Biochemist: The target is an Hpt domain-containing protein from Myxococcia, possibly just one domain of it. Where does the binder sit?

Structural biologist: On a helical surface that mixes acidic, polar and hydrophobic side chains. Every structure and outcome here is a computational prediction, and none comes from an assay.

Biochemist: The target sequence is: MSERKPPIRSTQEDVPDLVQAIDRFVIGLAERIDAIQDAELQASLAELGRLAGALAGDADRLGYPGLALVARNAVSASTDGKRDAVQDAVVELTEIAQRVRQGHRGAA

The starting binder, a nanobody, is: QVQLVESGGGLVQPRGSLRLSCAASGFTFSLYMMSWYRQAPGKEREMVSTIGSILGTTNYSDSVKGRFTISRDNAKNTVYLHMNSLKPEDTAVYYCNARTGKLLPWGQGTQVTVSS

Computed backbone of the complex, before any changes:
């Protein structure tokens, strides 16, 4: 049965020096998204921007360009004070993060 | 289409307990933080509790903290509110909704009445 959007794998998954860093990133991703969701709930846009910015940098370095893009969109929305755009970006971050966790080859 | 159906309300004595349910359909429930709101007669609807979508982290308003417990079951597309130590001031219609840029269409709600 074909399901939702496909899992997302790292574009750097075959780089030996990055394997452990990618593993740690994916394992910790749920807590990072949860913290971003909490910052949105608390209307702490500066905190949300910091968390999303750090996430975007890690995602770029570790081969998750789609996640990095959505995280940068969250940073921009928080900087501009655009509440609706922040909320939309957080939903999209959650969706992409779940696809990343599903695609992680170390999860087997 | 999107539906939110609240149930489990009723008339209870002070210090009593109730368990509310909210059945959700028509959207990807597991991606959304879910909140319970309540609206007392003549007052604005207020959020009382929220639960995160990934780790299930919970938050509560000061008025219900320590007395209410929010939980969710993603397999059943359902969010719950266990209410303990109920007070007359908890009397309200209770609603659930997702946390988004726009709220989803509200359900009918479920009436909770705590006798005084």
């Amino acid at each position: 049965m074909s399901e939702r959007k496909p899992p997302i794998r790292s574009t750097q998954e075959d780089v030996p020096d990055l394997v452990q860093a990618i593993d740690r990133f994916v394992i910790g991703l749920a807590e990072r998204i949860d913290a971003i969701q909490d910052a949105e709930l608390q209307a702490s846009l500066a905190e949300l921007g910091r968390l999303a910015g750090a996430l975007a940098g890690d995602a770029d370095r570790l081969g998750y360009p789609g996640l990095a893009l959505v995280a940068r969109n969250a940073v921009s929305a928080s900087t501009d004070g655009k509440r609706d755009a922040v909320q939309d970006a957080v939903v999209e971050l959650t969706e992409i993060a779940q696809r990343v966790r599903q695609g992680h080859r170390g999860a087997a | 289409q999107v539906q939110l159906v609240e149930s489990g309300g009723g008339l209870v004595q002070p210090r009593g307990s109730l368990r509310l349910s909210c059945a959700a359909s028509g959207f990807t429930f597991s991606l959304y933080m879910m909140s319970w709101y309540r609206q007392a007669p003549g007052k604005e609807r207020e959020m009382v509790s929220t639960i995160g979508s990934i780790l299930g982290t919970t938050n509560y308003s000061d008025s219900v903290k320590g007395r209410f417990t929010i939980s969710r079951d993603n397999a059943k597309n359902t969010v719950y509110l266990h209410m303990n130590s109920l007070k007359p001031e908890d009397t309200a219609v209770y609603y659930c909704n997702a946390r988004t840029g726009k709220l989803l269409p509200w359900g009918q709600g479920t009436q909770v009445t705590v006798s005084s």

Numbering runs sequentially along each chain, without an antibody scheme. Mutations are always in the binder, and each mutant is made from and compared with the best design so far. Will the target be bound less tightly after L55R/R99G?

Structural biologist: Yes, far less tightly, the prediction says. L55 in CDR2 lies against the target's A30, E31 and D34, and R99 in CDR3 against its L41. The mutant has no reliable placement, so I can't separate the two mutations. The starting design stays.

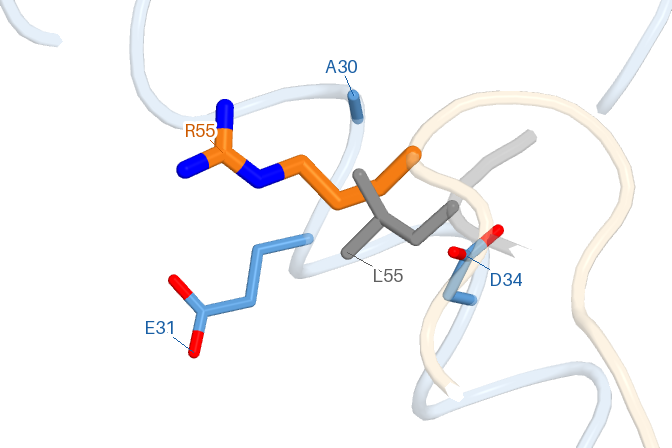
L55R near target A30, E31 and D34, with the old side chain gray, the new one orange and target residues blue. These views use one predicted model apiece and draw its polar contacts as dashes; the text follows the consensus of the predictions, so the two can differ.

Biochemist: Is L31N something I'd regret ordering?

Structural biologist: Probably; predicted binding gets much worse. L31 in CDR1 rests on the target's T94 and E95, and with asparagine no convincing complex forms. A polar amide may be a poor substitute for leucine against their carbon atoms.

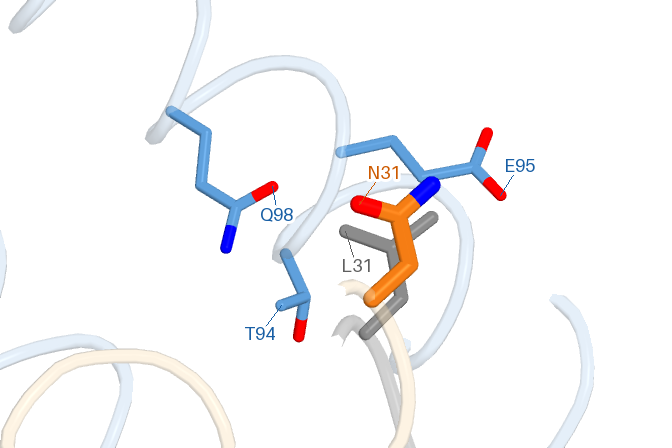
L31N with target T94, E95 and Q98.

Biochemist: Is my colleague right that the M33A mutant binds more poorly?

Structural biologist: Yes, far more poorly in the prediction. M33 in CDR1 leans on the target's Q37. Alanine presumably can't reach across that space, though the mutant's position is too uncertain to tell.

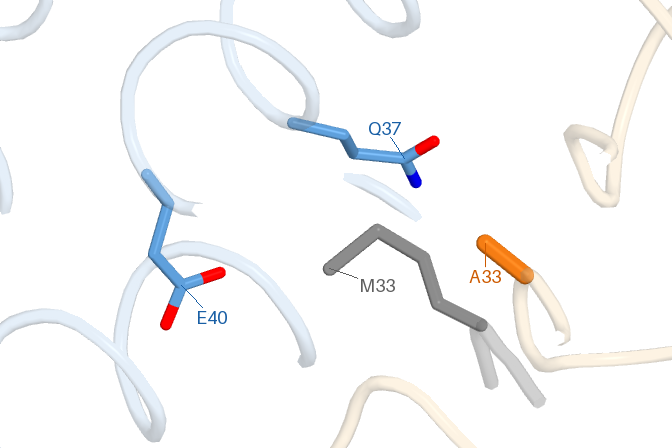
M33A with target Q37 and E40.

Biochemist: Is L31W bad news for binding?

Structural biologist: Yes, very bad news as modelled. The leucine contact with target T94 and E95 gives way to no dependable arrangement. Tryptophan is hydrophobic too, so I infer that size and shape also matter here.

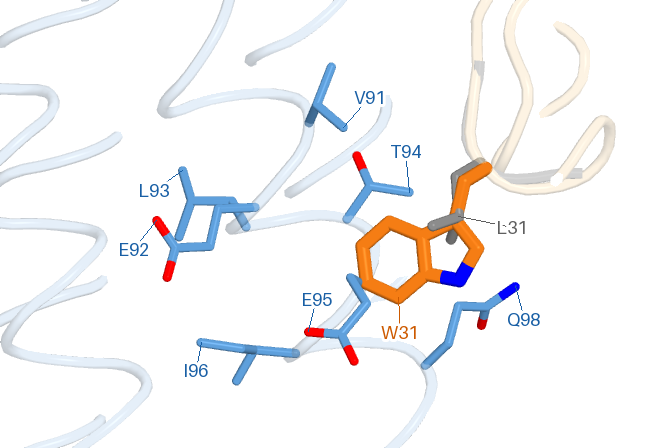
L31W laid onto the earlier design's pose, near target V91, T94, E95 and Q98.

Biochemist: Is the interaction likely to be reinforced by M33N?

Structural biologist: No, it's predicted to be undermined, though less severely than with alanine. Asparagine only grazes the target's Q37. Both replacements are shorter than methionine, which suggests its reach is useful. We still keep the starting design.

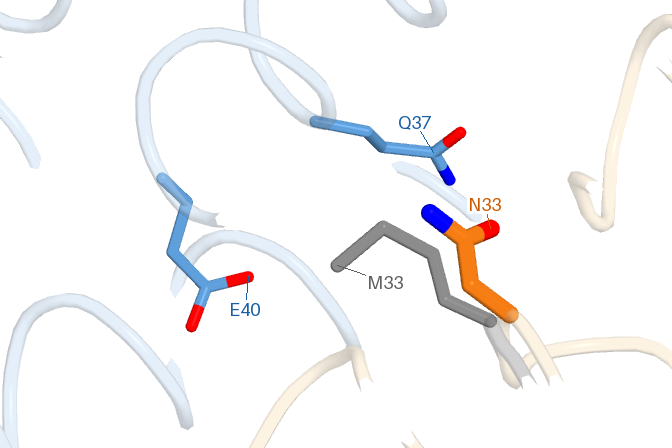
M33N with target Q37 and E40.

Biochemist: Would G52T/G101L disrupt binding?

Structural biologist: No, it enhances predicted binding and becomes the best design so far. The glycines hardly reached the target's Q37 and Q87, respectively. Now T52 in CDR2 hydrogen-bonds to target D34 and sits against D34 and Q37. L101 in CDR3 meets target E40, R83 and V86, with a backbone hydrogen bond to Q87. Both fill space, and either could explain the gain.

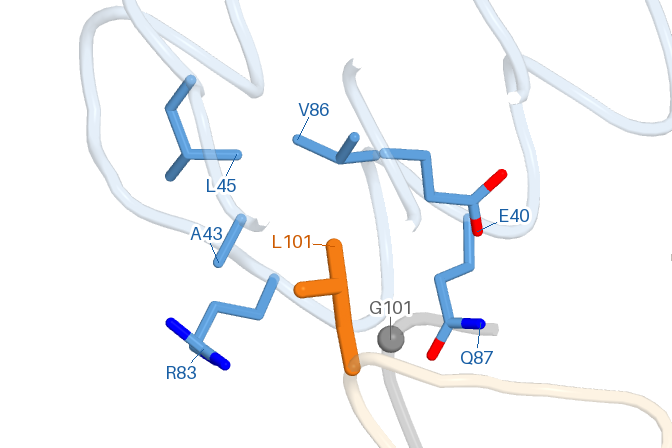
G101L near target E40, R83, V86 and Q87, with the old binder laid onto the new pose.

Biochemist: Will the target be held less tightly after L55F/T57P?

Structural biologist: Yes, much less tightly by prediction, with no settled binding position. In CDR2, L55 covered target A30, E31 and D34, while T57 hydrogen-bonded to D34. Proline lacks that hydroxyl and constrains the loop, and phenylalanine adds bulk. Either might be responsible.

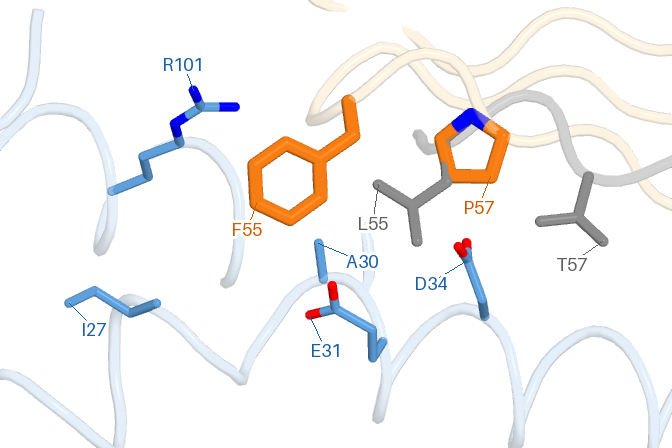
L55F/T57P near target A30, E31, D34 and R101.

Biochemist: Would I regret ordering L31P/L101I?

Structural biologist: Probably; computed binding falls sharply. L31 touched target V91, T94 and E95, and L101 touched E40, R83 and V86, but the mutant can't be placed reliably. Proline and branched isoleucine both restrict the backbone, so either loop might be strained.

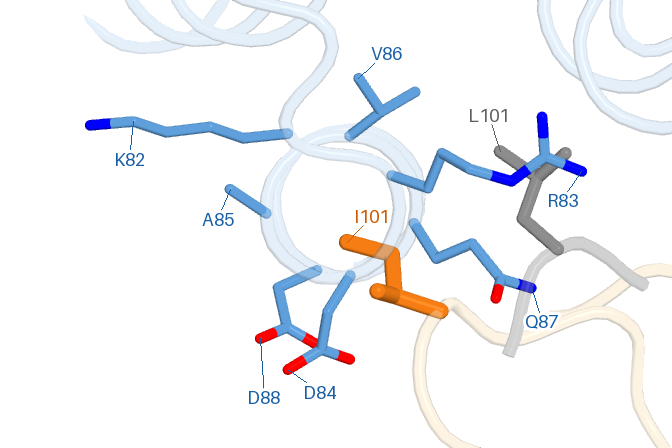
L101I laid onto the earlier design's pose, near target R83, V86 and Q87.

Biochemist: My colleague thinks L101S binds more poorly. Is that true?

Structural biologist: No, it's predicted to bind more strongly, and we carry it forward. Serine gives up leucine's contacts with target E40, R83 and V86, but keeps the backbone bond to Q87, touches D84 and hydrogen-bonds to D88. The binder's R99 also gains a salt bridge with E40. A small hydroxyl seems to suit this acidic patch, and removing leucine may free E40 for the arginine.

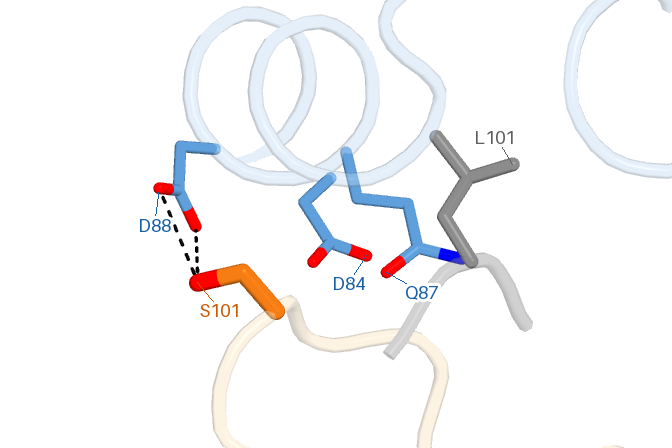
L101S near target D84, Q87 and D88, with the old binder laid onto the new pose.

Biochemist: Is T52V/N59V bad news?

Structural biologist: Yes, predicted binding drops. V52 lies against target D34, Q37 and D38 but loses threonine's hydrogen bond to D34. V59, also in CDR2, trades a hydrogen bond to D38 for contact with L41. Binder T57 loses its D34 bond too, while I54 and G56 gain backbone bonds there and L31 reaches target V91. Those gains apparently don't repay stripping polar partners from the aspartates.

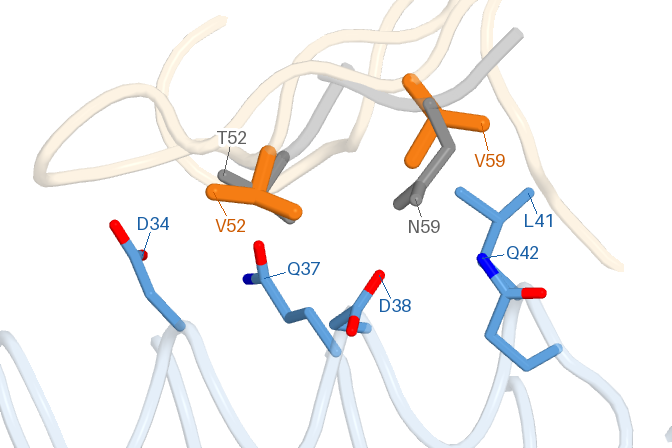
T52V/N59V near target D34, Q37, D38 and L41.

Biochemist: Is L31V/T52I likely to reinforce the interaction?

Structural biologist: No, it's expected to undermine it badly. V31 still touches target T94 and E95. I52 meets D34, Q37 and D38 but, like valine, can't hydrogen-bond through its side chain. That loss may contribute, though the contacts don't explain so large a drop.

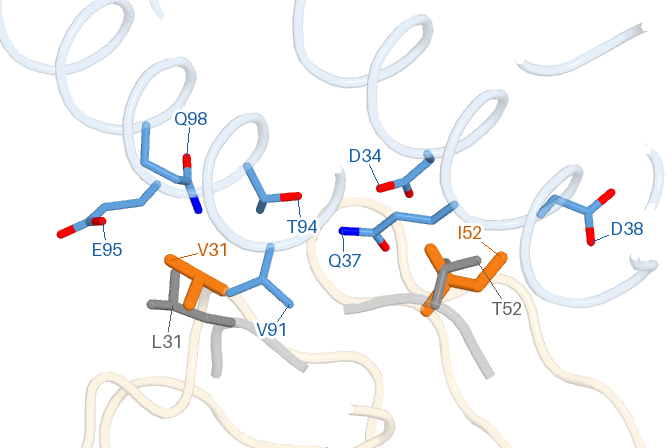
L31V/T52I near target D34, Q37, D38, T94 and E95.

Biochemist: Would Y32M/S101N disrupt binding?

Structural biologist: Yes, severely in the model. M32 in CDR1 keeps tyrosine's contact with target V91. N101 merely brushes Q87, losing serine's hold on D84, Q87 and D88. That's the visible loss, but removing the aromatic ring could matter too.

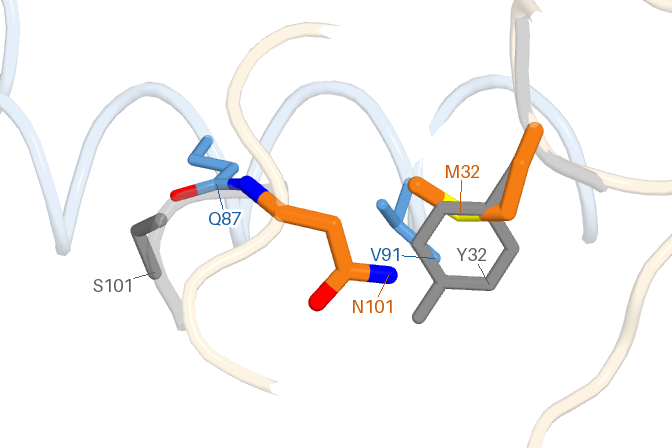
Y32M/S101N near target Q87 and V91, with the old binder laid onto the new pose.

Biochemist: Will binding be looser after T50Y/I51R?

Structural biologist: Yes, it's predicted to be far looser, with no trustworthy docking. T50 in CDR2 touched target L41, while I51 had no consistent target contact. Tyrosine might crowd L41, or arginine might disturb the nanobody's own fold.

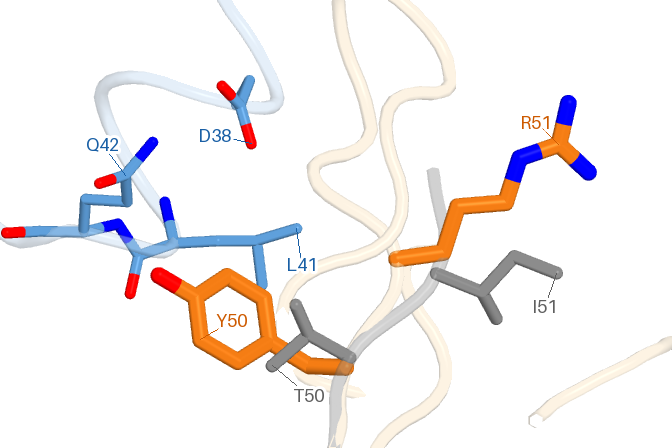
T50Y/I51R laid onto the earlier design's pose, near target D38, L41 and Q42.

Biochemist: Is T28S/I54F an order I'd regret?

Structural biologist: No, it improves predicted binding and is now the best design so far. F54 in CDR2 keeps isoleucine's contacts with target A30, I33, T94 and Q98, reaches R101 and adds a backbone hydrogen bond to D34. Binder G56 gains a backbone bond to D34 as T57 loses its bond. Position 28 in CDR1 has no steady contact either way, so I suspect the ring fills this partly hydrophobic patch better, though neither mutation is tested alone.

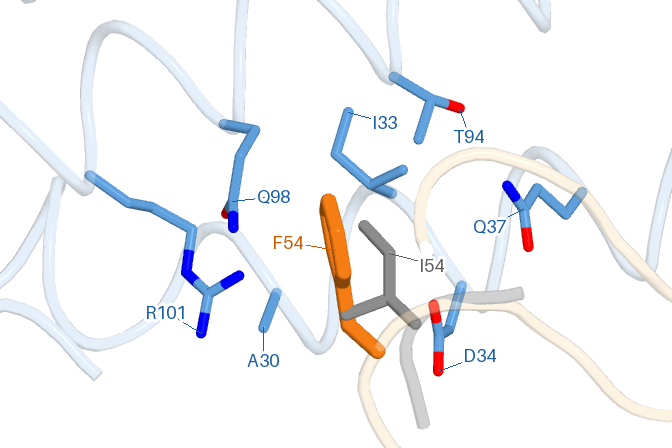
I54F near target A30, I33, D34, T94, Q98 and R101.

Biochemist: Does F54Y/T100L bind more poorly, as my colleague thinks?

Structural biologist: Yes, the prediction strongly agrees, and it yields no credible complex. Tyrosine adds a hydroxyl to a ring nestled by target A30 and I33, where it may not fit. But T100 in CDR3, which only skimmed target Q87, also grows, so the cause stays open.

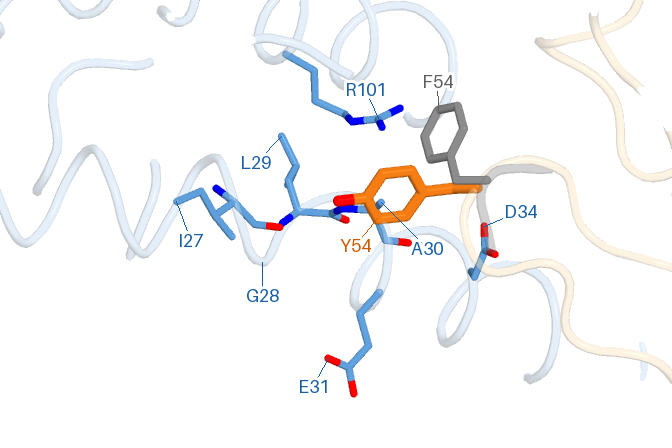
F54Y laid onto the earlier design's pose, near target A30, E31, D34 and R101.

Biochemist: Is L31G/S101D bad news for the binder?

Structural biologist: Yes, predicted binding is far worse, and the placement is unresolved. Glycine removes the side chain lying on target T94, E95 and Q98. Aspartate puts a negative charge where serine met target D84 and D88, which could cause repulsion.

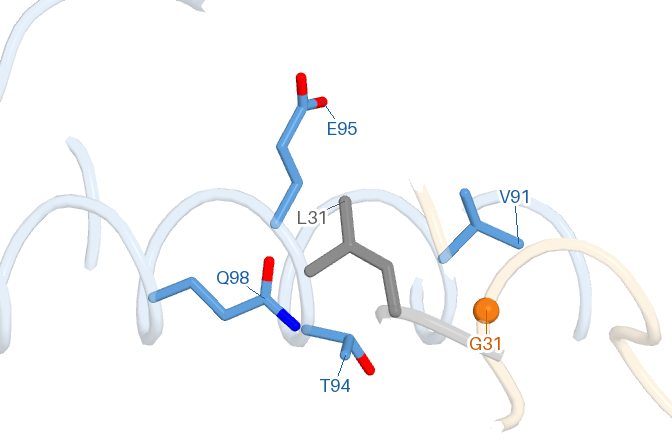
L31G near target V91, T94, E95 and Q98.

Biochemist: Is L31G alone likely to reinforce the interaction?

Structural biologist: No, it's predicted to weaken it greatly. G31 scarcely reaches target T94 and Q98. Binder G56 also loses its backbone bond to D34, and S101 its contact with D84, suggesting leucine steadies the wider interface. Since glycine suffices for a large drop, the previous mutant doesn't tell us what S101D costs.

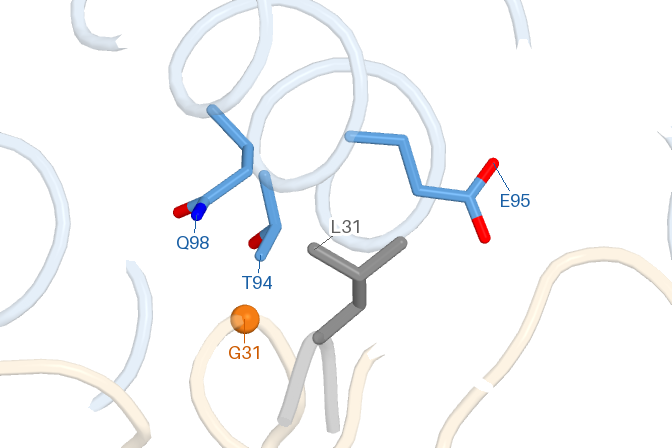
L31G with target T94, E95 and Q98.

Biochemist: Would S53G disrupt binding?

Structural biologist: No, it enhances modelled binding, and we keep it. S53 in CDR2 hydrogen-bonded to target Q37 through both side chain and backbone, whereas glycine just brushes D34. Binder M33 and T52 lose their packing against Q37, and L31 leaves E95. In exchange, L31's backbone bonds to Q37, and Y32 meets target T94 and hydrogen-bonds to E95. Removing the side chain may let CDR1 settle more favorably.

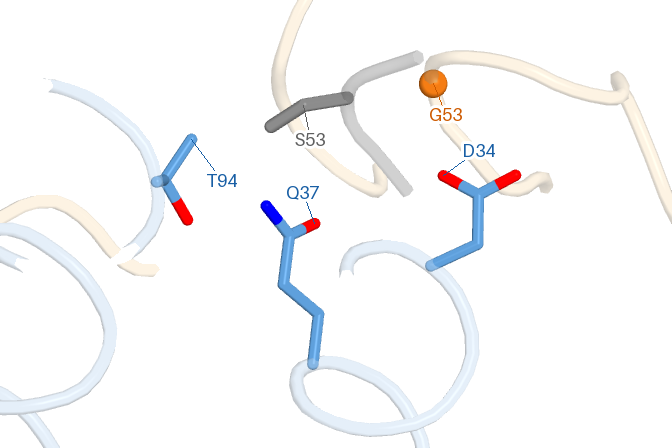
S53G near target D34, Q37 and T94.

Biochemist: Which design is best overall?

Structural biologist: That one, which differs from the start by T28S/G52T/S53G/I54F/G101S. Its predicted binding is far better and its interface is modelled confidently, though real binding remains unknown.

Its sequence is: QVQLVESGGGLVQPRGSLRLSCAASGFSFSLYMMSWYRQAPGKEREMVSTITGFLGTTNYSDSVKGRFTISRDNAKNTVYLHMNSLKPEDTAVYYCNARTSKLLPWGQGTQVTVSS

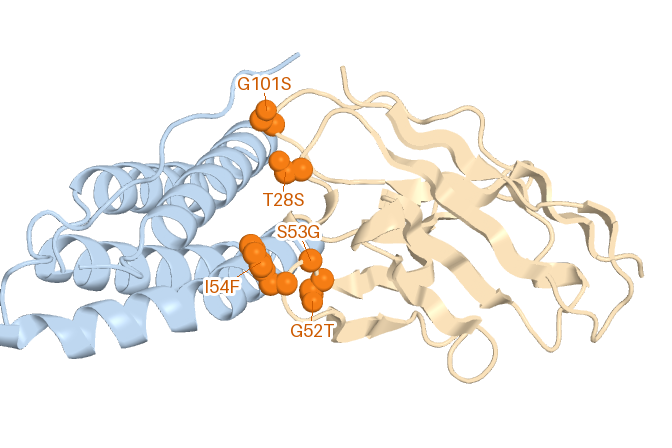
The whole final complex, with the target pale blue, the binder pale orange and side chains that differ from the start as orange spheres.

Biochemist: So what does this target want from a binder?

Structural biologist: The predictions favor hydrophobic side chains of the right size, flanked by hydrogen bonds. In CDR1, that means leucine at 31 against target T94 and Q98, tyrosine at 32 against V91 and T94 and bonded to E95, and a long methionine at 33, which ends up against D38 and L41. The backbones of 31 and 33 bond to target Q37.

In CDR2, they favor threonine at 52 bonding to target D34, glycine at 53, and phenylalanine at 54 against A30, I33 and R101. L55 rests on target E31, and the backbones of 54 and 55 also bond to D34.

In CDR3, R99 pairs with target E40 and bonds to Q87, despite the nearby positive charge of R83, and T100's backbone bonds to Q87 too. Serine is preferred to leucine at 101, although in the final model it lies against target V91, so its earlier bond to D88 may not be essential.

The predictions argue against replacing L31 with something tiny, polar or bulky, and against shortening M33. More tentatively, since those mutations came in pairs, avoid trading the polar groups facing target D34 and D38 for purely hydrophobic ones.